# A nanobody against a Pseudomonas HigB family toxin

The target was a HigB family toxin from a Pseudomonas type II toxin-antitoxin system, or possibly one domain of that protein. The binding site spanned several strands bearing nonpolar side chains, bordered by helices and loops carrying charged and polar ones. The binder was a nanobody (VHH) of 118 residues. All structures and binding outcomes described here were computed, and none was measured.

Target sequence: MRLIGREKLTPLQGKGDRAEKWLRGWVAEIISAHWKQPADVNEQFPNSSLKGDGVFHFPVESCGVAIQLMIAFPQGVALITDLISEDKHEH

Starting nanobody: EVQLQESGGGLVQAGGSLRLSCAASGSSSILFAVGWYRQAPGKQREVVAVIFLNGGTNYVDSVKGRFTISRDNAKNTVYLQMNSLKPEDTAVYYCNVNLNPDTDVSEWGKGTLVTVSS

Backbone model:
Amino acid sequence: MRLIGREKLTPLQGKGDRAEKWLRGWVAEIISAHWKQPADVNEQFPNSSLKGDGVFHFPVESCGVAIQLMIAFPQGVALITDLISEDKHEH
Amino acid sequence: EVQLQESGGGLVQAGGSLRLSCAASGSSSILFAVGWYRQAPGKQREVVAVIFLNGGTNYVDSVKGRFTISRDNAKNTVYLQMNSLKPEDTAVYYCNVNLNPDTDVSEWGKGTLVTVSS
Repeated sequence: MRLIGREKLTPLQGKGDRAEKWLRGWVAEIISAHWKQPADVNEQFPNSSLKGDGVFHFPVESCGVAIQLMIAFPQGVALITDLISEDKHEH
Repeated sequence: EVQLQESGGGLVQAGGSLRLSCAASGSSSILFAVGWYRQAPGKQREVVAVIFLNGGTNYVDSVKGRFTISRDNAKNTVYLQMNSLKPEDTAVYYCNVNLNPDTDVSEWGKGTLVTVSS
């Protein structure tokens, strides 16, 4: 996938070595992935959640935060949009 | 360098419609990806819809079926058509533009206020 919007990951910098290592691995896996449909995402990332039309949440290890990613499957593009707090969401 | 100007905000009654525009100006403005975001008072800014250069679109569930994102590449402008507006849609709406897919740089507009009254 062509991954864009990585500047939105800046708040995760300095969250500890495990989180940073996980994040580097996550970025590398997305760039290398050839996802054709939503099911491919969950197969590679079983803890990912589909939240809308091509919208996925990826929990970041031990941070209480998820990355929101918008995927245009036909175009092979993924945009990082938001960081989502997992512990306090009501909607 | 690109500069972004949002327009089309205003006061509208619930059930009404507005069309927002995000016009880009600059010497070499290719809009690879454009997102509409909104920030309600006291809340974190959140994405609403995204459009990519090749026409792919994504919407969050809260606006899917009500909002439509589109682009006019000749005018370097992206639109958000907002129908069936609800008081919960009240926010300042911003556009965010990624100009180059190979860089981690985006530009933000100044925002346009949308107020939906009951």

Residues were numbered sequentially along each chain, without an antibody numbering scheme. Each mutant carried one edit to the nanobody and was compared with the baseline, the best design up to that point.

At the outset, the nanobody's Phe32, Val47, Val50 and Phe52 lay against a surface formed by the target's Ile4, Met70, Ala72, Val77, Leu79 and Thr81. Its CDR3 loop ran beside the target's first residues, from Arg2 to Lys8.

## Polar contacts of CDR3 and CDR2

In silico, the p.Ser106Tyr mutant's affinity declined sharply relative to the baseline. Ser106, in CDR3, had formed a hydrogen bond with the target's Glu7, whereas the mutant had no reliable binding pose. Tyrosine also carries a hydroxyl, but at the far end of a bulky ring, which probably could not be accommodated where serine had been.

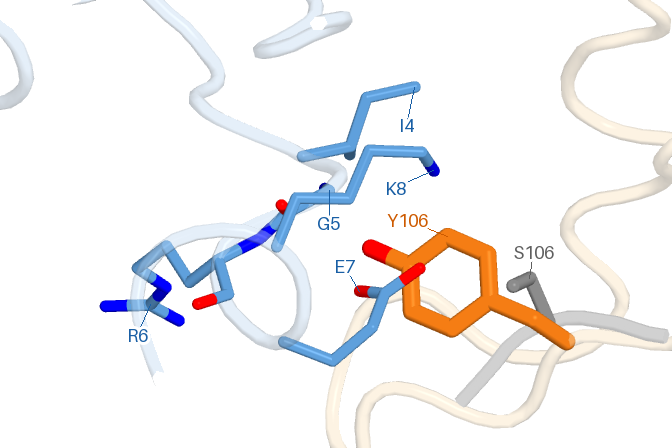
The p.Ser106Tyr edit near the target's Arg6, Glu7 and Lys8, with the old side chain in gray, the new one in orange and target residues in blue. Throughout, dashed lines are the polar contacts of just the one model drawn; only those that persist from model to model count as bonds in the text.

The p.Asn54Asp edit gave predicted affinity on par with the baseline and was not kept. Asn54, in CDR2, had rested against the target's Gln75, and aspartate did the same. The two side chains are similar in shape, and this contact with an uncharged partner seemed indifferent to the added negative charge.

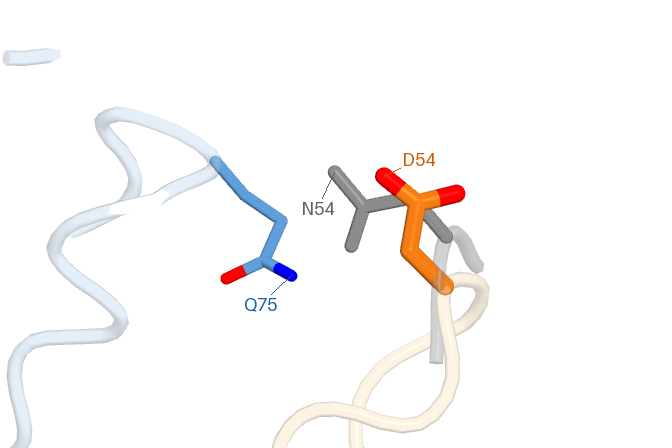
The p.Asn54Asp edit beside the target's Gln75.

In the p.Asp104Asn mutant, the nanobody's modelled hold on the target was weaker. Asp104, in CDR3, had lain against the target's Arg6 and formed a salt bridge with it, despite the like charge of the target's Glu7 nearby. The mutant adopted a different pose, with Asn104 hydrogen-bonded to the backbone of the target's Lys36. The salt bridge had apparently helped to position the nanobody.

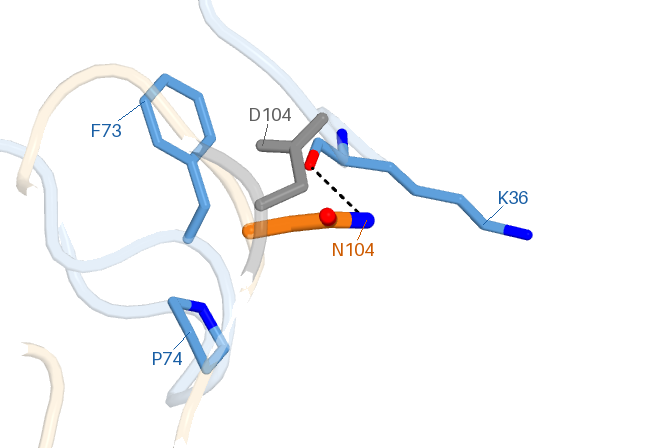
The p.Asp104Asn edit with the target's Lys36, Phe73 and Pro74.

For the p.Asp104Gln mutant, binding was expected to be weaker than the baseline's. Glutamine is longer than aspartate and can form hydrogen bonds, but has no charge to pair with the target's Arg6. No dependable pose emerged, suggesting that extra reach was no substitute for the carboxylate.

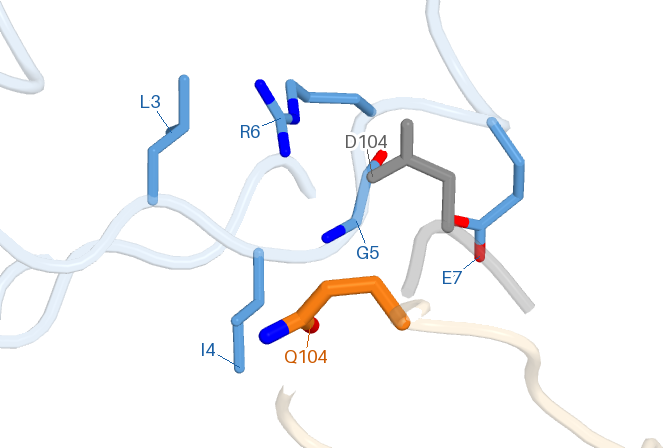
The p.Asp104Gln edit alongside the target's Leu3 to Glu7.

According to the model, p.Asp104Pro probably impaired recognition of the target. Proline could not supply the salt bridge to the target's Arg6, and the mutant's placement was uncertain. Its ring may also have constrained the loop, but lost charge was the simplest explanation common to these three replacements. Asp104 stayed.

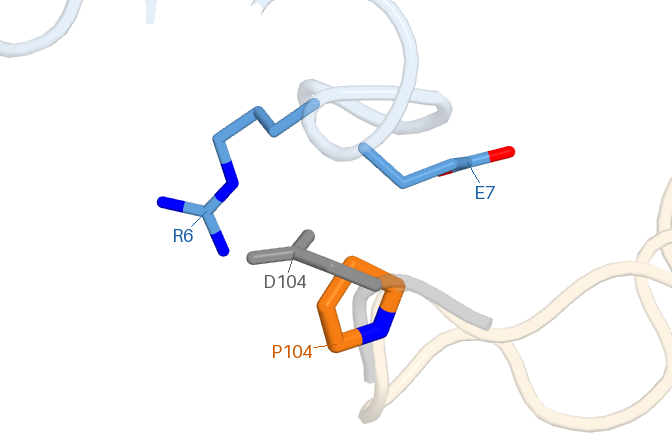
The p.Asp104Pro edit near the target's Arg6 and Glu7.

The computed affinity of the p.Asn98Ile mutant fell below that of the baseline. Asn98, in CDR3, had only grazed the target's Gly5, Glu7 and Leu79. Isoleucine settled against the target's Ile4, and the nanobody's Asp104 gained a hydrogen bond to the backbone of the target's Gly5. These seemingly favorable contacts did not explain the decline.

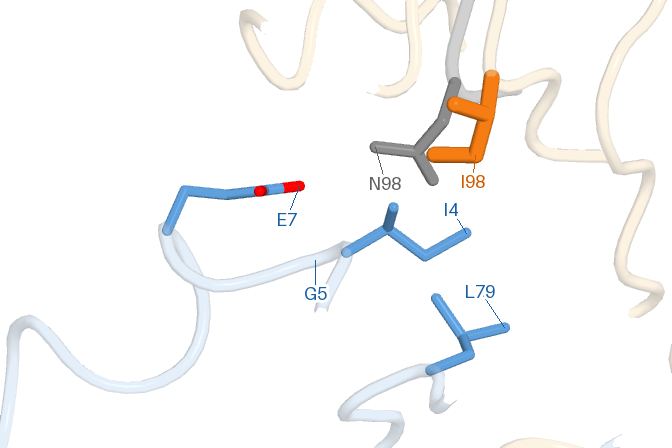
The p.Asn98Ile edit among the target's Ile4, Gly5, Glu7 and Leu79.

## The nonpolar face and the CDR3 border

The p.Val50Ile edit brought a large predicted loss of affinity. Val50, in CDR2, had nestled against the target's Met70 and Leu79, but with isoleucine the complex could not be modelled with confidence. The edit preserved nonpolar character and added just one carbon, so the original fit may have left no spare room.

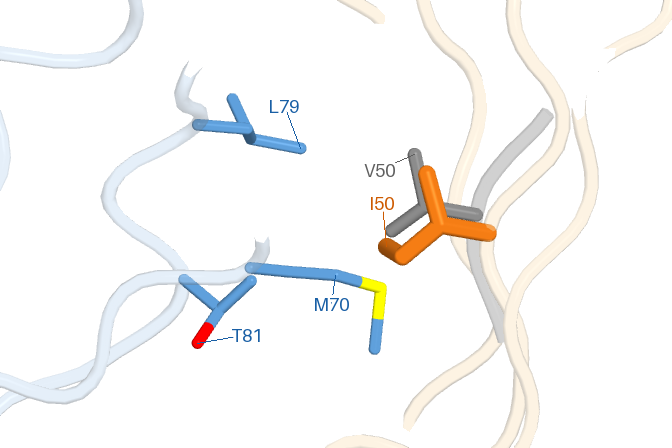
The p.Val50Ile edit facing the target's Met70, Leu79 and Thr81.

In the p.Phe52Gln mutant, the nanobody's grip was predicted to be much weaker. The ring of Phe52, also in CDR2, had covered the target's Ala72, Val77 and Leu79, and no convincing pose was found without it. A flexible, polar amide was presumably a poor replacement for a broad hydrophobic surface on this patch.

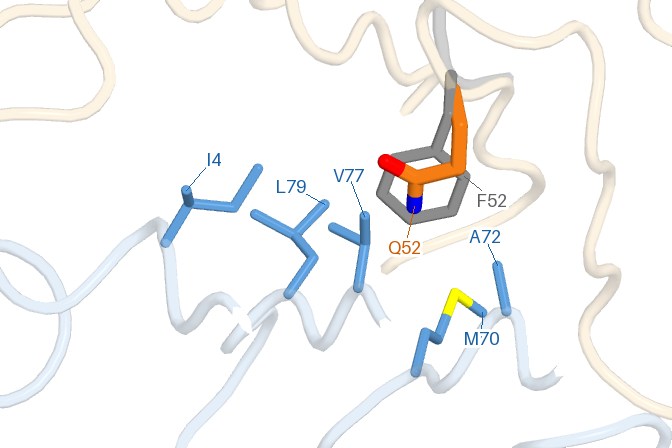
The p.Phe52Gln edit with the target's Ile4, Met70, Ala72, Val77 and Leu79.

Binding of the p.Ser106Arg mutant was expected to be far weaker than the baseline's. In principle, arginine could have turned serine's hydrogen bond with the target's Glu7 into a salt bridge, yet the mutant had no well-defined pose. As with tyrosine, size was a plausible obstacle, and the target's nearby Lys8 may have added repulsion.

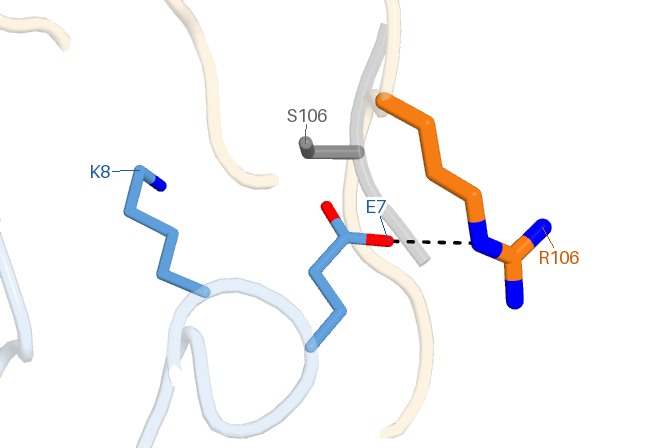
The p.Ser106Arg edit near the target's Glu7 and Lys8.

In the model, p.Tyr59His probably left recognition of the target intact. Tyr59, in CDR2, had merely brushed the target's Asp53, Val55 and Met70, and histidine kept only a faint contact with Asp53. This peripheral position appeared to contribute little with either ring, and the baseline was unchanged.

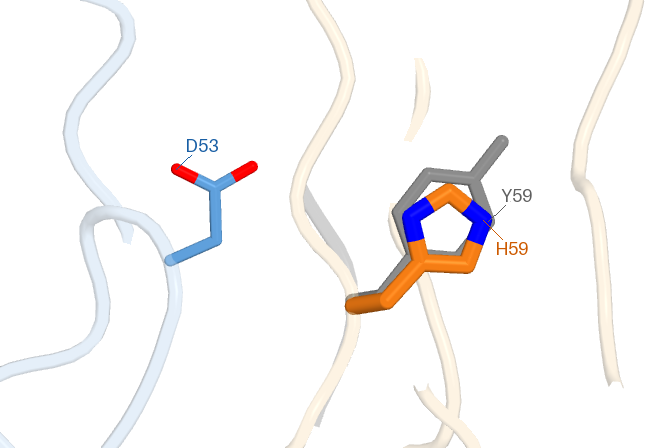
The p.Tyr59His edit beside the target's Asp53.

In silico, the affinity of the p.Asn98Phe mutant roughly matched the baseline's. Phenylalanine lay against the target's Gly5 and Leu79, which asparagine had scarcely reached. There was evidently room for a ring, but the closer contact brought no net benefit and the edit was set aside. Why it fared better than isoleucine was unclear.

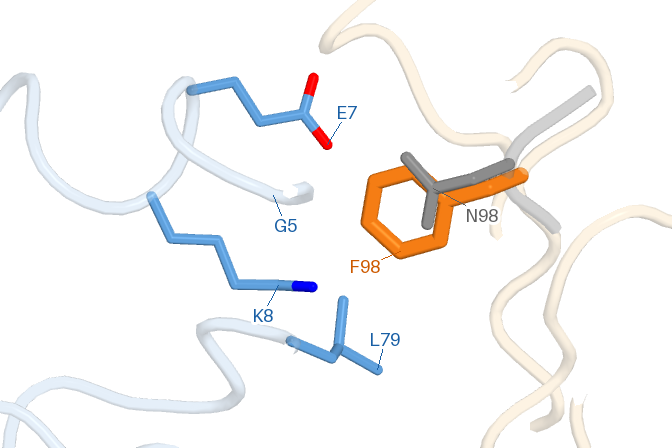
The p.Asn98Phe edit among the target's Gly5, Glu7, Lys8 and Leu79.

The p.Ser106His edit led to a steep drop in predicted affinity. Histidine can donate a hydrogen bond, as serine had to the target's Glu7, but no trustworthy pose was obtained. An aromatic, a cationic and now an imidazole side chain had fared alike, pointing to their shared bulk as the likely cause.

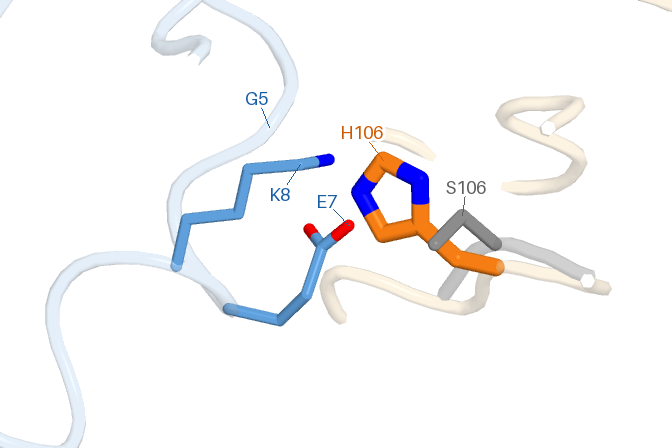
The p.Ser106His edit near the target's Gly5, Glu7 and Lys8.

## CDR3 along the target's N-terminal segment

In the p.Pro101Glu mutant, the nanobody's computed hold on the target was stronger. Pro101 had leaned on the target's Arg2, while glutamate made no persistent target contact, not even a salt bridge with that arginine. The gains lay elsewhere in CDR3: Asn98 and Thr103 both met the target's Ile4, and Asn98 formed a hydrogen bond with the target's Glu7. Removing proline's backbone constraint may have let the loop seat itself better. This mutant became the baseline.

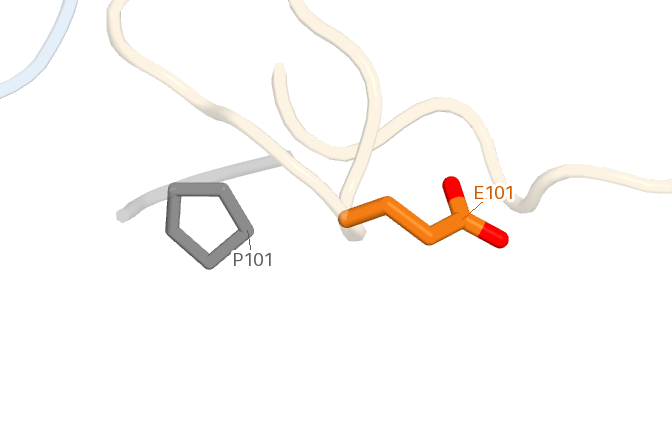
The p.Pro101Glu edit, with no target residue near enough to be drawn.

For the p.Asn98Asp mutant, binding was expected to be much weaker than that of the new baseline. Asn98 now touched the target's Ile4 and hydrogen-bonded to its Glu7, and with aspartate the pose became unreliable. Exchanging an amide donor for a carboxylate probably set two negative charges against each other. The same exchange had been tolerated at position 54, where the partner was neutral.

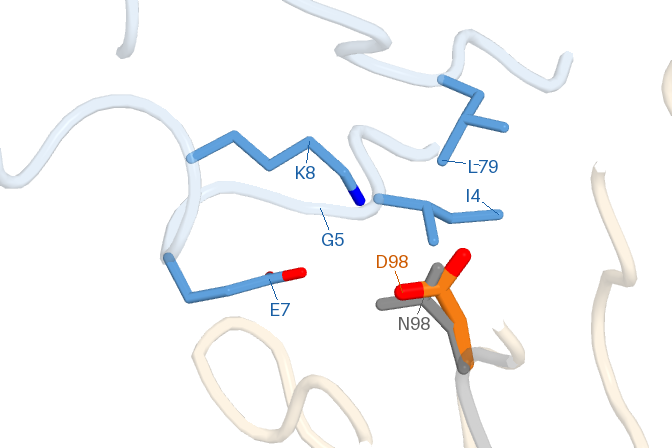
The p.Asn98Asp edit with the target's Ile4, Gly5, Glu7, Lys8 and Leu79.

According to the model, p.Asn96Ile probably impaired recognition severely. Asn96, at the base of CDR3, had formed a hydrogen bond with the target's Lys8, and the mutant could not be placed with any certainty. Isoleucine offers no acceptor for a lysine amino group, which may have been left facing a nonpolar surface.

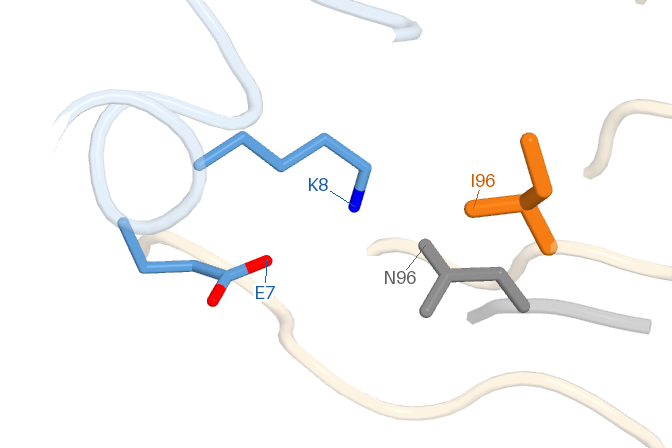
The p.Asn96Ile edit near the target's Glu7 and Lys8.

The modelled affinity of the p.Asn96Leu mutant fell far below the baseline's. Leucine resembles asparagine in shape more closely than isoleucine does, but it too lacks the oxygen that had engaged the target's Lys8, and again no credible pose resulted. Polarity thus seemed to matter more than branching, and Asn96 was retained.

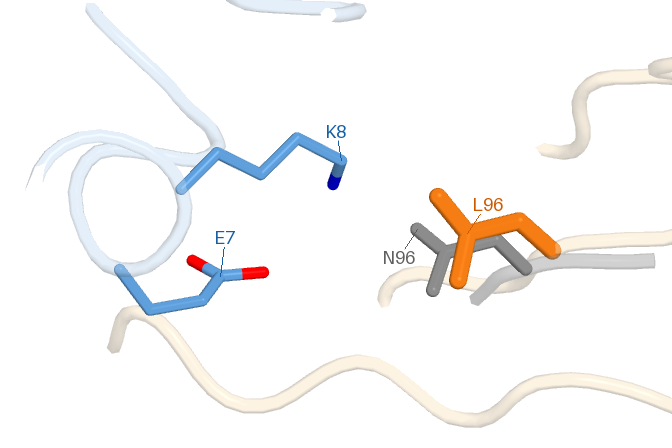
The p.Asn96Leu edit near the target's Glu7 and Lys8.

## The three loops around the target's strands

The p.Phe32Val edit produced a predicted gain in affinity. In the baseline, Phe32 of CDR1 had spanned the target's Arg2, Ile4 and Val77, whereas valine touched only Ile4. Other nanobody residues gained contacts, however: Ala33 reached the target's Ile4 and Leu79, and Phe52 reached its Ala78. The large ring may have been holding the two surfaces apart. The edit was carried forward alongside p.Pro101Glu.

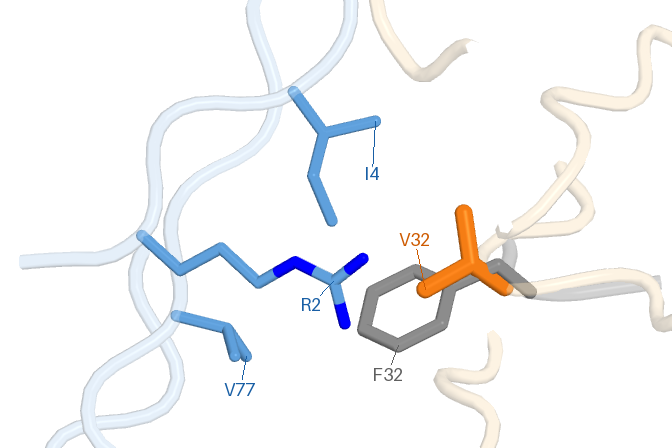
The p.Phe32Val edit with the target's Arg2, Ile4 and Val77.

In the p.Glu101Pro mutant, which restored the original proline while keeping Val32, the predicted hold on the target was far weaker. Glutamate had lacked a steady partner, and proline only skimmed the target's Arg2. Elsewhere, the nanobody's Tyr37 gained a hydrogen bond to the backbone of the target's Thr81, its Arg45 formed a salt bridge with the target's Asp82, and its Lys64 met the target's Asp53.

Against these gains, the nanobody lost Val47's backbone hydrogen bond to Asp82, Asn100's hydrogen bond to Arg2 and Thr103's contact with Ile4. Proline had now fared worse than glutamate in two backgrounds, consistent with an effect on how the loop sat against the target. Glu101 remained.

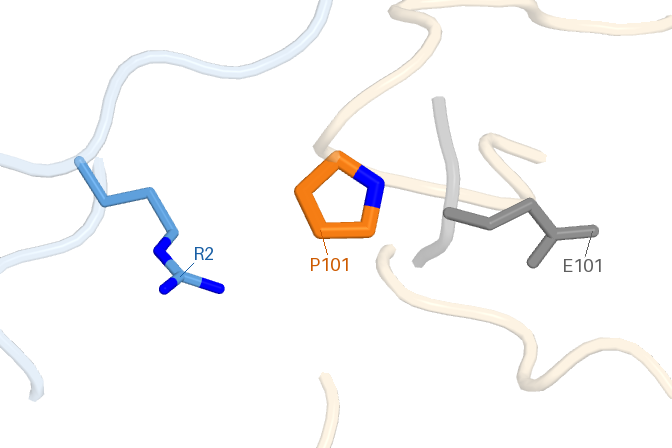
The p.Glu101Pro edit beside the target's Arg2.

For the p.Asn58Val mutant, binding was expected to be stronger than the baseline's. Asn58, in CDR2, had hydrogen-bonded to the backbone of the target's Asp53 and Ile71 while touching its Met70. Valine gave up those bonds and fitted against the target's Gly54, Met70 and Ala72, plausibly extending the nonpolar core without the cost of stripping water from an amide.

The nanobody's Tyr37 also gained a hydrogen bond to the backbone of the target's Thr81, and its Asn100 lost the one to the target's Arg2. Both shifts had occurred with p.Glu101Pro too, so they were unlikely to explain the improvement alone. The edit was kept.

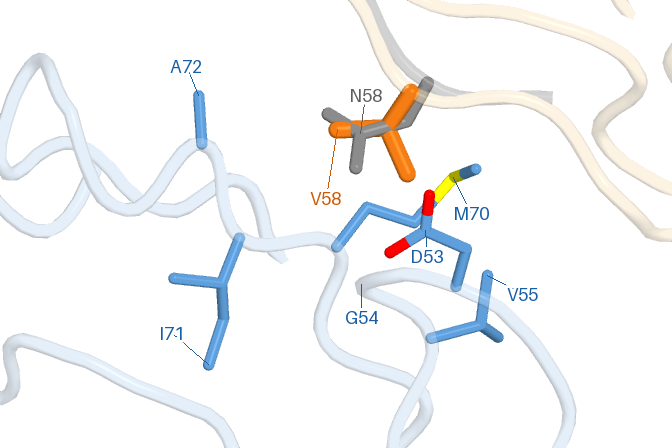
The p.Asn58Val edit with the target's Asp53, Gly54, Met70, Ile71 and Ala72.

## The interface as a whole

The best design combined p.Phe32Val, p.Asn58Val and p.Pro101Glu. Its predicted binding was far stronger than that of the starting nanobody, and its interface was modelled with confidence.

Final nanobody: EVQLQESGGGLVQAGGSLRLSCAASGSSSILVAVGWYRQAPGKQREVVAVIFLNGGTVYVDSVKGRFTISRDNAKNTVYLQMNSLKPEDTAVYYCNVNLNEDTDVSEWGKGTLVTVSS

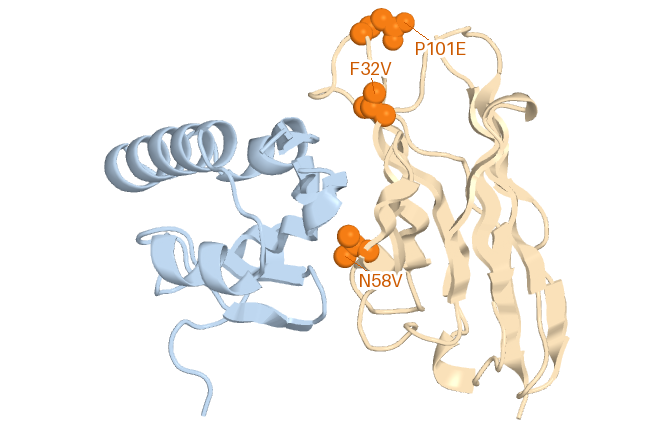
The whole final complex, with the target in pale blue, the nanobody in pale orange and the side chains that differ from the start as orange spheres.

The predictions favored a closely fitted nonpolar core over the target's Ile4, Met70, Ala72, Val77 and Leu79. On the nanobody, this meant the aromatic ring of Phe52, with compact valines at positions 32, 50 and 58 and support from Ala33. The framework residues Tyr37, Val47 and Lys64 engaged the target's Thr81, Asp82 and Asp53, although they were never edited.

Along the charged border, the predictions favored specific partners in CDR3: a hydrogen-bond acceptor at 96 for the target's Lys8, a neutral amide at 98 and a small hydroxyl side chain at 106 for its Glu7, and a carboxylate at 104 for its Arg6. Glutamate was preferred at 101, apparently through an indirect effect on the loop, while positions 54 and 59 tolerated the conservative edits tried.

The features to avoid, by these predictions, were extra bulk at 32, 50 or 106, a polar replacement for Phe52, aliphatic side chains at 96, aspartate or isoleucine at 98, loss of charge at 104 and proline at 101.